Q: The target is the cobalamin biosynthesis protein CbiX from Gammaproteobacteria.

Target sequence: MKSNAMILAAHGSRLKSSNEEVAQLAAKLSQQLKQRFAQVEPAFLELSPPSIEDAIDNCVAAGHQQITVVPYFLAAGRHVKDDVPAIIAQAKQKYPDVDIELTQHLGLSTGLVDAVTGLLDSES

Starting nanobody, numbered sequentially along the chain: QLQLVESGGGLVQAGGSLRLSCTASGSADVMGWFRQGPGKEREFVAVIWISDGKTYYVDSVKGRFTISRDNAKNTLYLQMNSLKSEDTAVYYCAAKLNEKGQFDYWGKGTRVTVSS

Computed backbone of the complex, before any changes:
């Protein structure tokens, strides 16, 4: 059984359409990465369900043994440096038999320059 | 030893509905449904936390499938609506005795075939 899940972790917003954009990205990633991950779920630090903690709980309940958390943040503020790592540390203590990995945040992706450049080339 | 017995599988037309049942010989913290399609790995479908009834589903079945439990009958259900050919699989009932543990208890499975 494939037991890898990915969580796309964002800040969350009172603006529903902002949270929907994150969820749409997670759905696209789920389709593109279906060979590598059984599920790709959105999660939010605040203001929108599921919370990052709940998303981890759901993945464990579903039987996933490996969880990769990807912070959807462009800059390394307090949330990237402190809040998300603290949530992950607590989850590791709660689920010592589950392999929970936190990646670098999106802003440190080697592909970010290409992504920005693509906005200039593909649109006016 | 927790024993799980599925029933309710069968042949159904695309767009149709089917309800699976799983009788359990004892209690568990989390129960769920998994499925294995032809030539595929077994995959998660849905779980329910027995204590408070919280549920969680794989994206491909959200809005179409409903997991529920009848405490009086010690029976887990999966209501499957708007069935698609990709739902064709053997469906397994599974249980965790402890929510932090693993799914250690599995039924033999019940076959669902969705014809186009």
């Amino acid at each position: 059984m494939k037991s890898n899940a990915m969580i796309l972790a964002a800040h969350g917003s009172r603006l529903k359409s902002s949270n929907e954009e994150v969820a749409q990205l997670a759905a696209k990633l789920s389709q593109q990465l279906k060979q590598r991950f059984a599920q790709v779920e959105p999660a939010f630090l605040e203001l929108s369900p599921p919370s990052i903690e709940d998303a981890i709980d759901n993945c464990v309940a579903a039987g996933h043994q490996q969880i990769t958390v990807v912070p959807y943040f462009l800059a390394a503020g307090r949330h990237v440096k402190d809040d998300v790592p603290a949530i992950i540390a607590q989850a590791k203590q709660k689920y010592p038999d589950v392999d929970i990995e936190l990646t670098q945040h999106l802003g440190l992706s080697t592909g970010l320059v290409d992504a920005v450049t693509g906005l200039l080339d593909s649109e006016s | 030893q927790l024993q799980l017995v599925e029933s309710g599988g069968g042949l159904v037309q695309a767009g149709g509905s089917l309800r699976l049942s799983c009788t359990a010989s004892g209690s568990a913290d989390v129960m769920g449904w998994f499925r294995q399609g032809p030539g595929k790995e077994r995959e998660f479908v849905a779980v329910i936390w027995i204590s408070d009834g919280k549920t969680y589903y794989v994206d491909s079945v959200k809005g179409r499938f409903t997991i529920s439990r009848d405490n009086a009958k010690n029976t887990l259900y999966l209501q499957m609506n708007s069935l698609k050919s990709e739902d064709t699989a053997v469906y397994y009932c599974a249980a965790k005795l402890n929510e932090k543990g693993q799914f250690d208890y599995w039924g033999k499975g019940t076959r669902v075939t969705v014809s186009s």

A: All structures and binding outcomes here are computed by a model, and none is measured.

Q: What do Y56H and K100Q do to the starting nanobody?

A: Together they make it a far poorer predicted binder. Binder Y56 hydrogen-bonds to target Q39 and E41 and also rests against N58 and A62, while binder K100 lies against target K94. The variant has no reliable placement on the target. A smaller, more polar ring may cover that patch poorly, but the two effects cannot be separated, and neither change is kept.

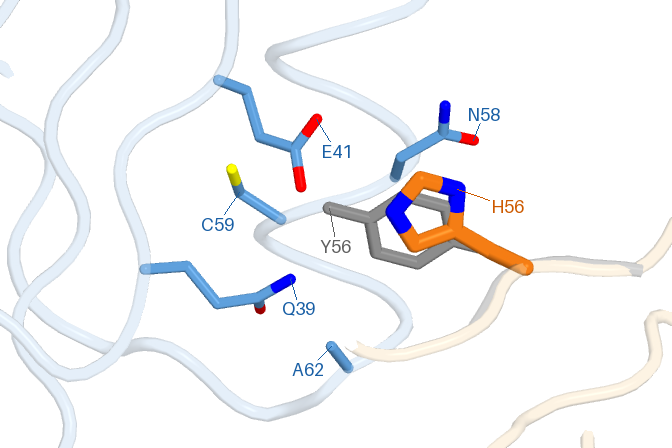
Y56H overlaid on the earlier pose near target Q39, E41, N58 and A62, with the old side chain gray, the new one orange and target residues blue. In every panel, a dashed line is a polar contact in that particular model; a bond that most other predictions lack is treated as absent in the text.

Q: What about D29E with W49Y?

A: The pair badly underperforms the start in silico. Binder D29 has no lasting contact with the target, whereas W49 leans on the target helix at N58 and A61. The variant's binding position is uncertain. Losing the broad tryptophan ring is the likelier cause, though this step does not isolate it.

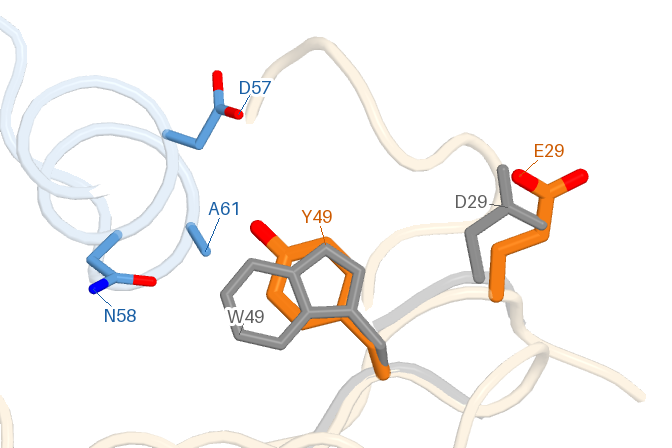
W49Y and D29E overlaid on the earlier pose, with target D57, N58 and A61.

Q: And Y56F, K100R and F103W together?

A: This combination is favored by the calculation and becomes the best design so far. Without the hydroxyl, binder F56 gives up the hydrogen bonds to target Q39 and E41, but it keeps its neighbors and adds target C59. Binder R100 still touches the similarly charged target K94. W103 trades contact with target A62 and G63 for a hydrogen bond to the backbone of A61.

Elsewhere, binder V58 and D59 gain contacts with target A38 and Q39, respectively, while binder E41, R42 and V47 lose theirs with target K2, M1 and A61. No single change can take the credit.

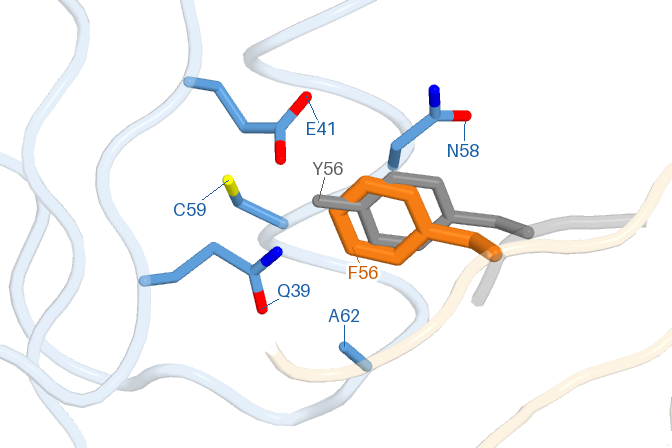
Y56F among target Q39, E41, N58, C59 and A62.

Q: From that design, what does F56Y alone do?

A: It is predicted to diminish binding sharply. Binder F56 sits against target Q39, E41, N58, C59 and A62, and with tyrosine no dependable complex emerges. Since Y56 does fit in the starting design, the hydroxyl's cost may depend on the residues at binder positions 100 and 103.

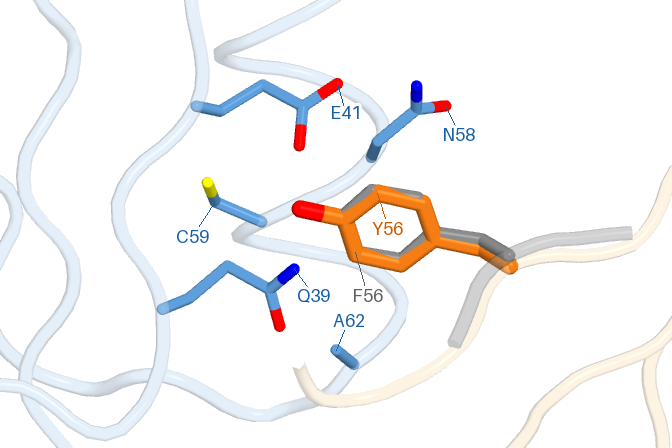
F56Y beside target Q39, E41, N58, C59 and A62.

Q: How do W49Q and F56S fare?

A: The variant is far inferior by the score. Binder W49 and F56 together cover the target helix around N58, A61 and A62, and their replacements leave the binding mode unresolved. Smaller polar side chains probably cannot supply the same nonpolar surface.

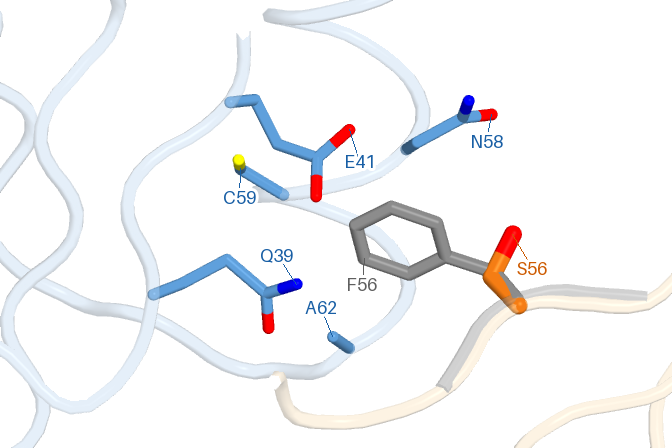
F56S overlaid on the earlier pose near target Q39, E41, N58 and A62.

Q: What happens with K54T and F56H?

A: They are strongly disfavored by the calculation. Binder K54 hydrogen-bonds to target N58, which F56 also touches, and the variant cannot be placed reliably. Threonine may be too short to reach and histidine too polar for the patch, but either could be responsible.

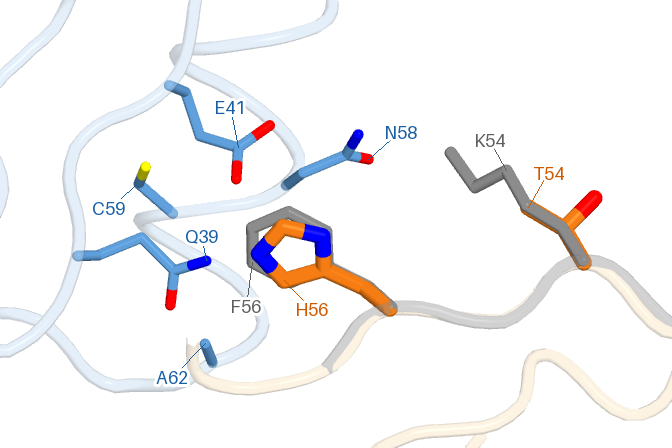
F56H and K54T overlaid on the earlier pose near target Q39, E41 and N58.

Q: Suppose F56Y comes with R100K?

A: That gives a much poorer predicted binder. The contacts of binder F56 with the target helix and R100 with target K94 give way to an uncertain arrangement. This sequence differs from the start only by F103W, which suggests that Y56 and W103 go poorly together.

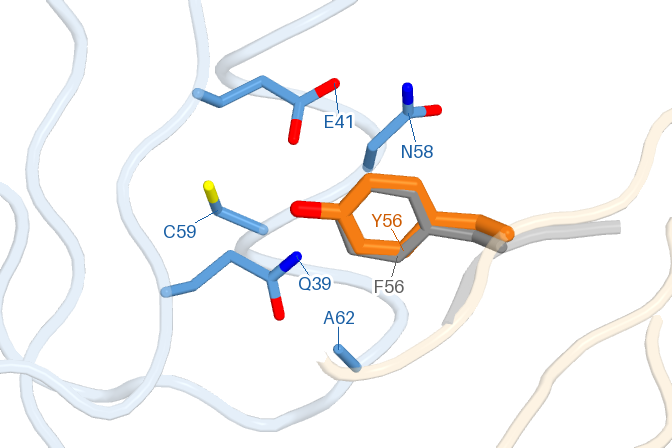
F56Y with target Q39, E41, N58, C59 and A62.

Q: What does R100W do on its own?

A: It underperforms in silico by a wide margin. Binder R100 lies against target K94 despite their shared positive charge. Tryptophan removes that repulsion, yet no clear complex results. A rigid, bulky ring may not fit where a flexible chain does.

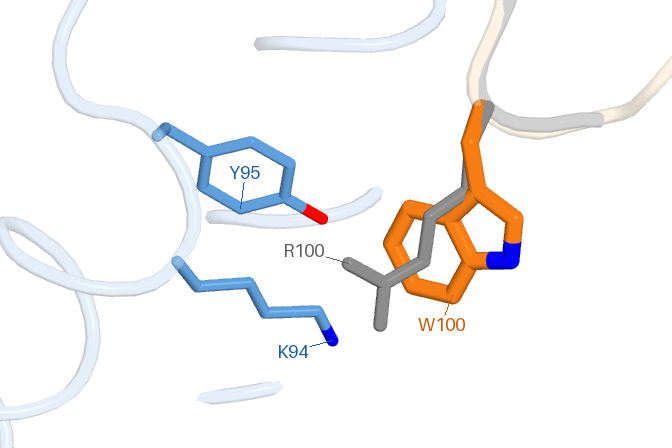
R100W overlaid on the earlier pose near target K94 and Y95.

Q: How about K54R, F56Y and R100K?

A: The calculation heavily disfavors them. The original binder residues touch target N58, the patch around Q39, and K94, respectively, and the new ones have no trustworthy placement. Adding K54R evidently does not rescue the F56Y and R100K pair.

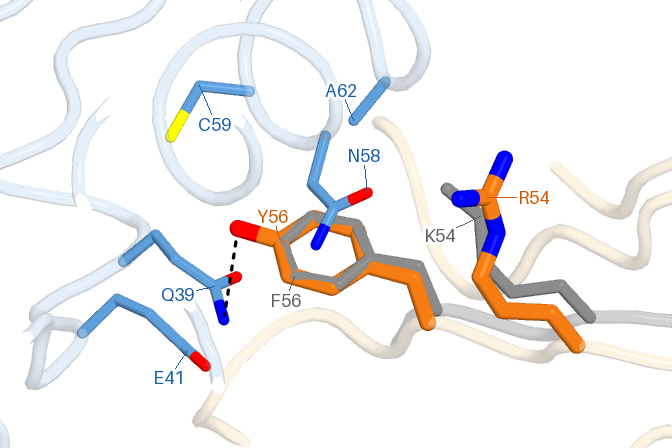
F56Y and K54R near target Q39, E41, N58 and A62.

Q: What comes of R100K with W103Y?

A: The pair is predicted to boost binding, and both changes are carried forward alongside F56. Binder Y103 keeps the hydrogen bond to the target's A61 backbone and also settles against G63. Binder K100 still touches target K94, without the close approach of like charges. Either the slimmer ring or the eased repulsion could help.

Binder E41 and K96 regain hydrogen bonds to the target backbone at K2 and V60, and binder V47 again meets target A61. Contacts with target C59 and A38 are lost, as is binder D59's hydrogen bond to target Q39.

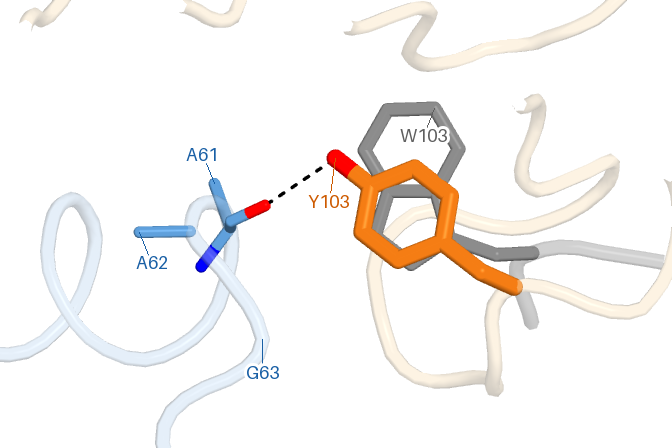
W103Y beside target A61, A62 and G63.

Q: On that background, what about W49Y, F56H and K100R?

A: This variant is far inferior by the score to the best design so far. Binder W49 and F56 share target N58, and K100 meets target K94, but the new contacts cannot be assigned with confidence. Arginine at 100 is accommodated in an earlier design, so suspicion falls mainly on the two ring changes.

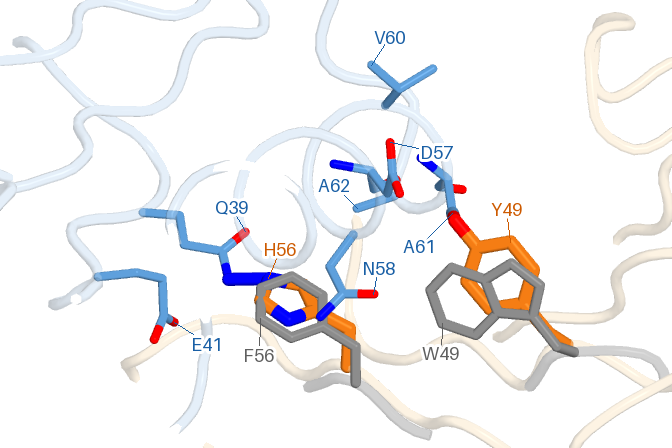
F56H and W49Y near target Q39, E41, N58, A61 and A62.

Q: And W49P with Y103R?

A: They are predicted to diminish binding greatly. Both original binder rings engage target A61, and without them no settled binding mode appears. Proline offers little surface and constrains the backbone, while arginine puts a charge where a ring meets target G63. Either might be costly.

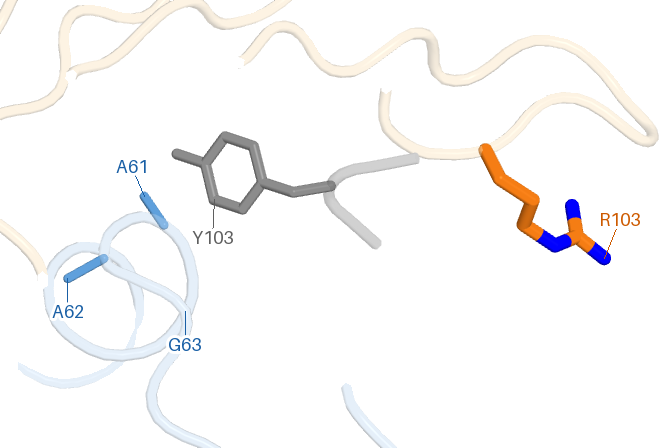
Y103R overlaid on the earlier pose near target A61, A62 and G63.

Q: What is the effect of K54N and K100D?

A: The result is a far poorer predicted binder. Binder K54's hydrogen bond to target N58 and K100's contact with target K94 have no dependable replacements. Aspartate might be expected to attract K94, but both new side chains are short, so reach may matter more than charge.

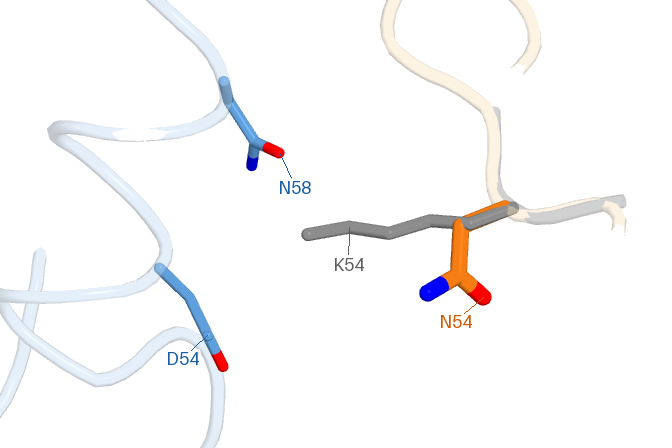
K54N overlaid on the earlier pose near target D54 and N58.

Q: What about K54R alone?

A: It is about level by the score, so K54 stays. Binder R54 loses the hydrogen bond to target N58 and finds no steady partner, which suggests that this bond is dispensable.

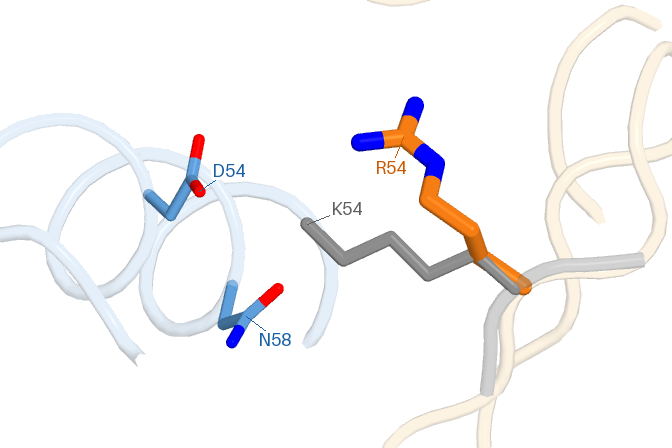
K54R beside target D54 and N58.

Q: How do W49L, K100Q and Q102L fare?

A: They underperform severely in silico. Beforehand, binder W49 contacts target N58 and A61, K100 touches target K94, and Q102 hydrogen-bonds to target Q65. Afterward, the complex is ill defined. Leucine can neither match tryptophan's flat face nor make glutamine's hydrogen bond, though the blame cannot be divided.

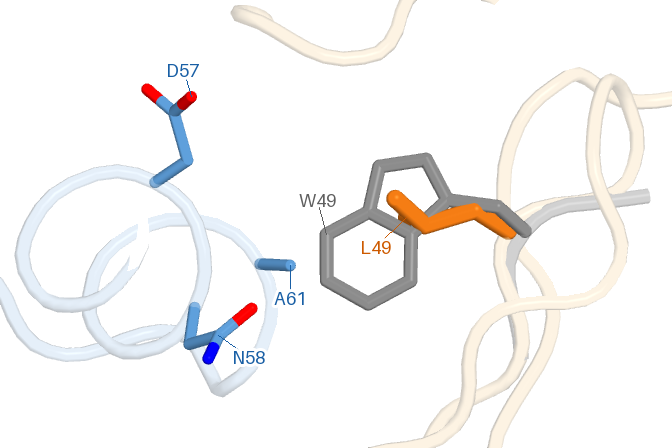
W49L overlaid on the earlier pose near target D57, N58 and A61.

Q: And K54Y?

A: It is strongly disfavored by the calculation. Binder K54 reaches target N58, whereas the tyrosine variant has no reliable placement. The lost hydrogen bond does not explain this, because arginine loses it too. The position may prefer a flexible, positive side chain, perhaps because target D54 is nearby.

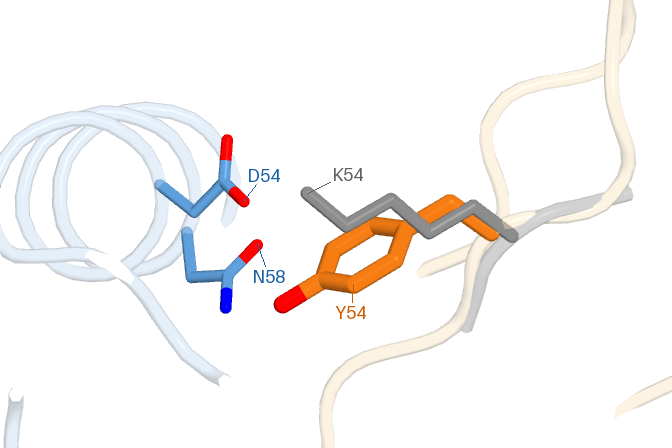
K54Y overlaid on the earlier pose near target D54 and N58.

Q: What does E99I do?

A: It outperforms the best design so far in silico and is kept. Binder E99 has no steady partner, while I99 rests on target A61, plausibly extending the nonpolar cover that binder V47 and W49 provide. Binder D59 also gains hydrogen bonds to target Q39 and the backbone of V40, so some of the benefit may be indirect.

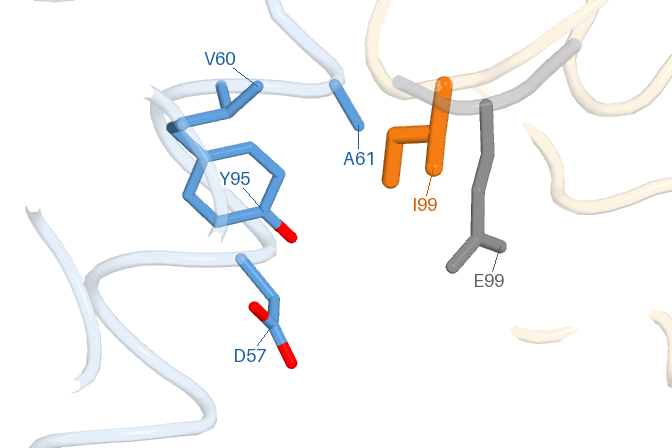
E99I among target D57, V60, A61 and Y95.

Q: With I99 in place, what about W49F, F56Y and K100R?

A: They make a much poorer predicted binder. Beforehand, binder W49 and F56 cover the target helix, and K100 now lies against target Y95. None of the replacements holds a steady contact. Binder D59 also loses its bonds to target Q39 and V40, and I99 leaves target A61, suggesting that the whole interface is disturbed.

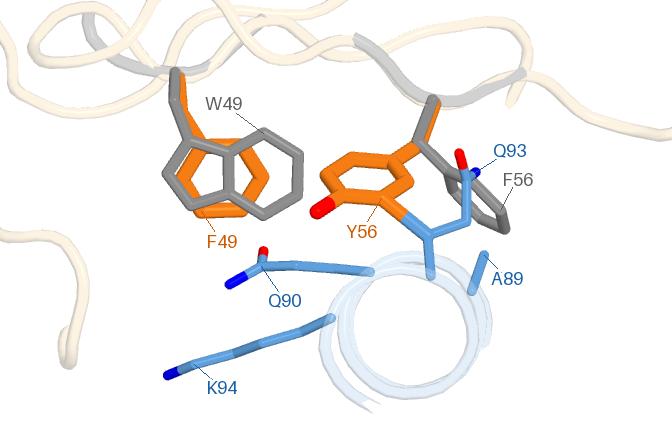
F56Y and W49F, with the old binder overlaid on the new pose, near target A89, Q90, Q93 and K94.

Q: Which design is best overall?

A: The one carrying Y56F, E99I and F103Y relative to the start. It is a far better predicted binder than the starting nanobody, and its interface is modelled with confidence.

Its sequence: QLQLVESGGGLVQAGGSLRLSCTASGSADVMGWFRQGPGKEREFVAVIWISDGKTFYVDSVKGRFTISRDNAKNTLYLQMNSLKSEDTAVYYCAAKLNIKGQYDYWGKGTRVTVSS

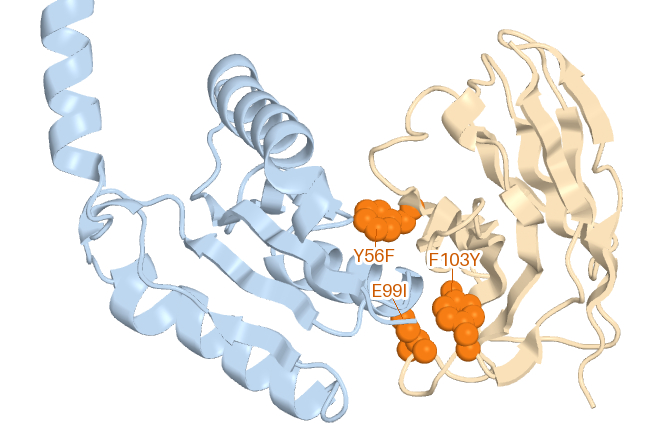
The whole final complex, with the target pale blue, the binder pale orange and the side chains that differ from the start as orange spheres.

Q: What does this target want from a binder?

A: The predictions favor nonpolar cover over the target helix at N58, A61 and A62, extending to the strand at Q39 and E41. On the binder, that means tryptophan at 49, phenylalanine at 56 and isoleucine at 99, supported by F44 and V47.

Around that patch, they favor hydrogen bonds to the target backbone, from binder Y103 to A61, K96 to V60 and D59 to V40. Binder K62 adds a salt bridge to target E41. Long, flexible, positive side chains appear to suit binder positions 54 and 100, with lysine at both in the best design.

The clearest things to avoid are tyrosine at 54, tryptophan at 100 and, at least alongside W103, tyrosine at 56, since each is disfavored as a single change. The predictions also go against every variant that replaces W49 or puts histidine or serine at 56, although those changes always come with others.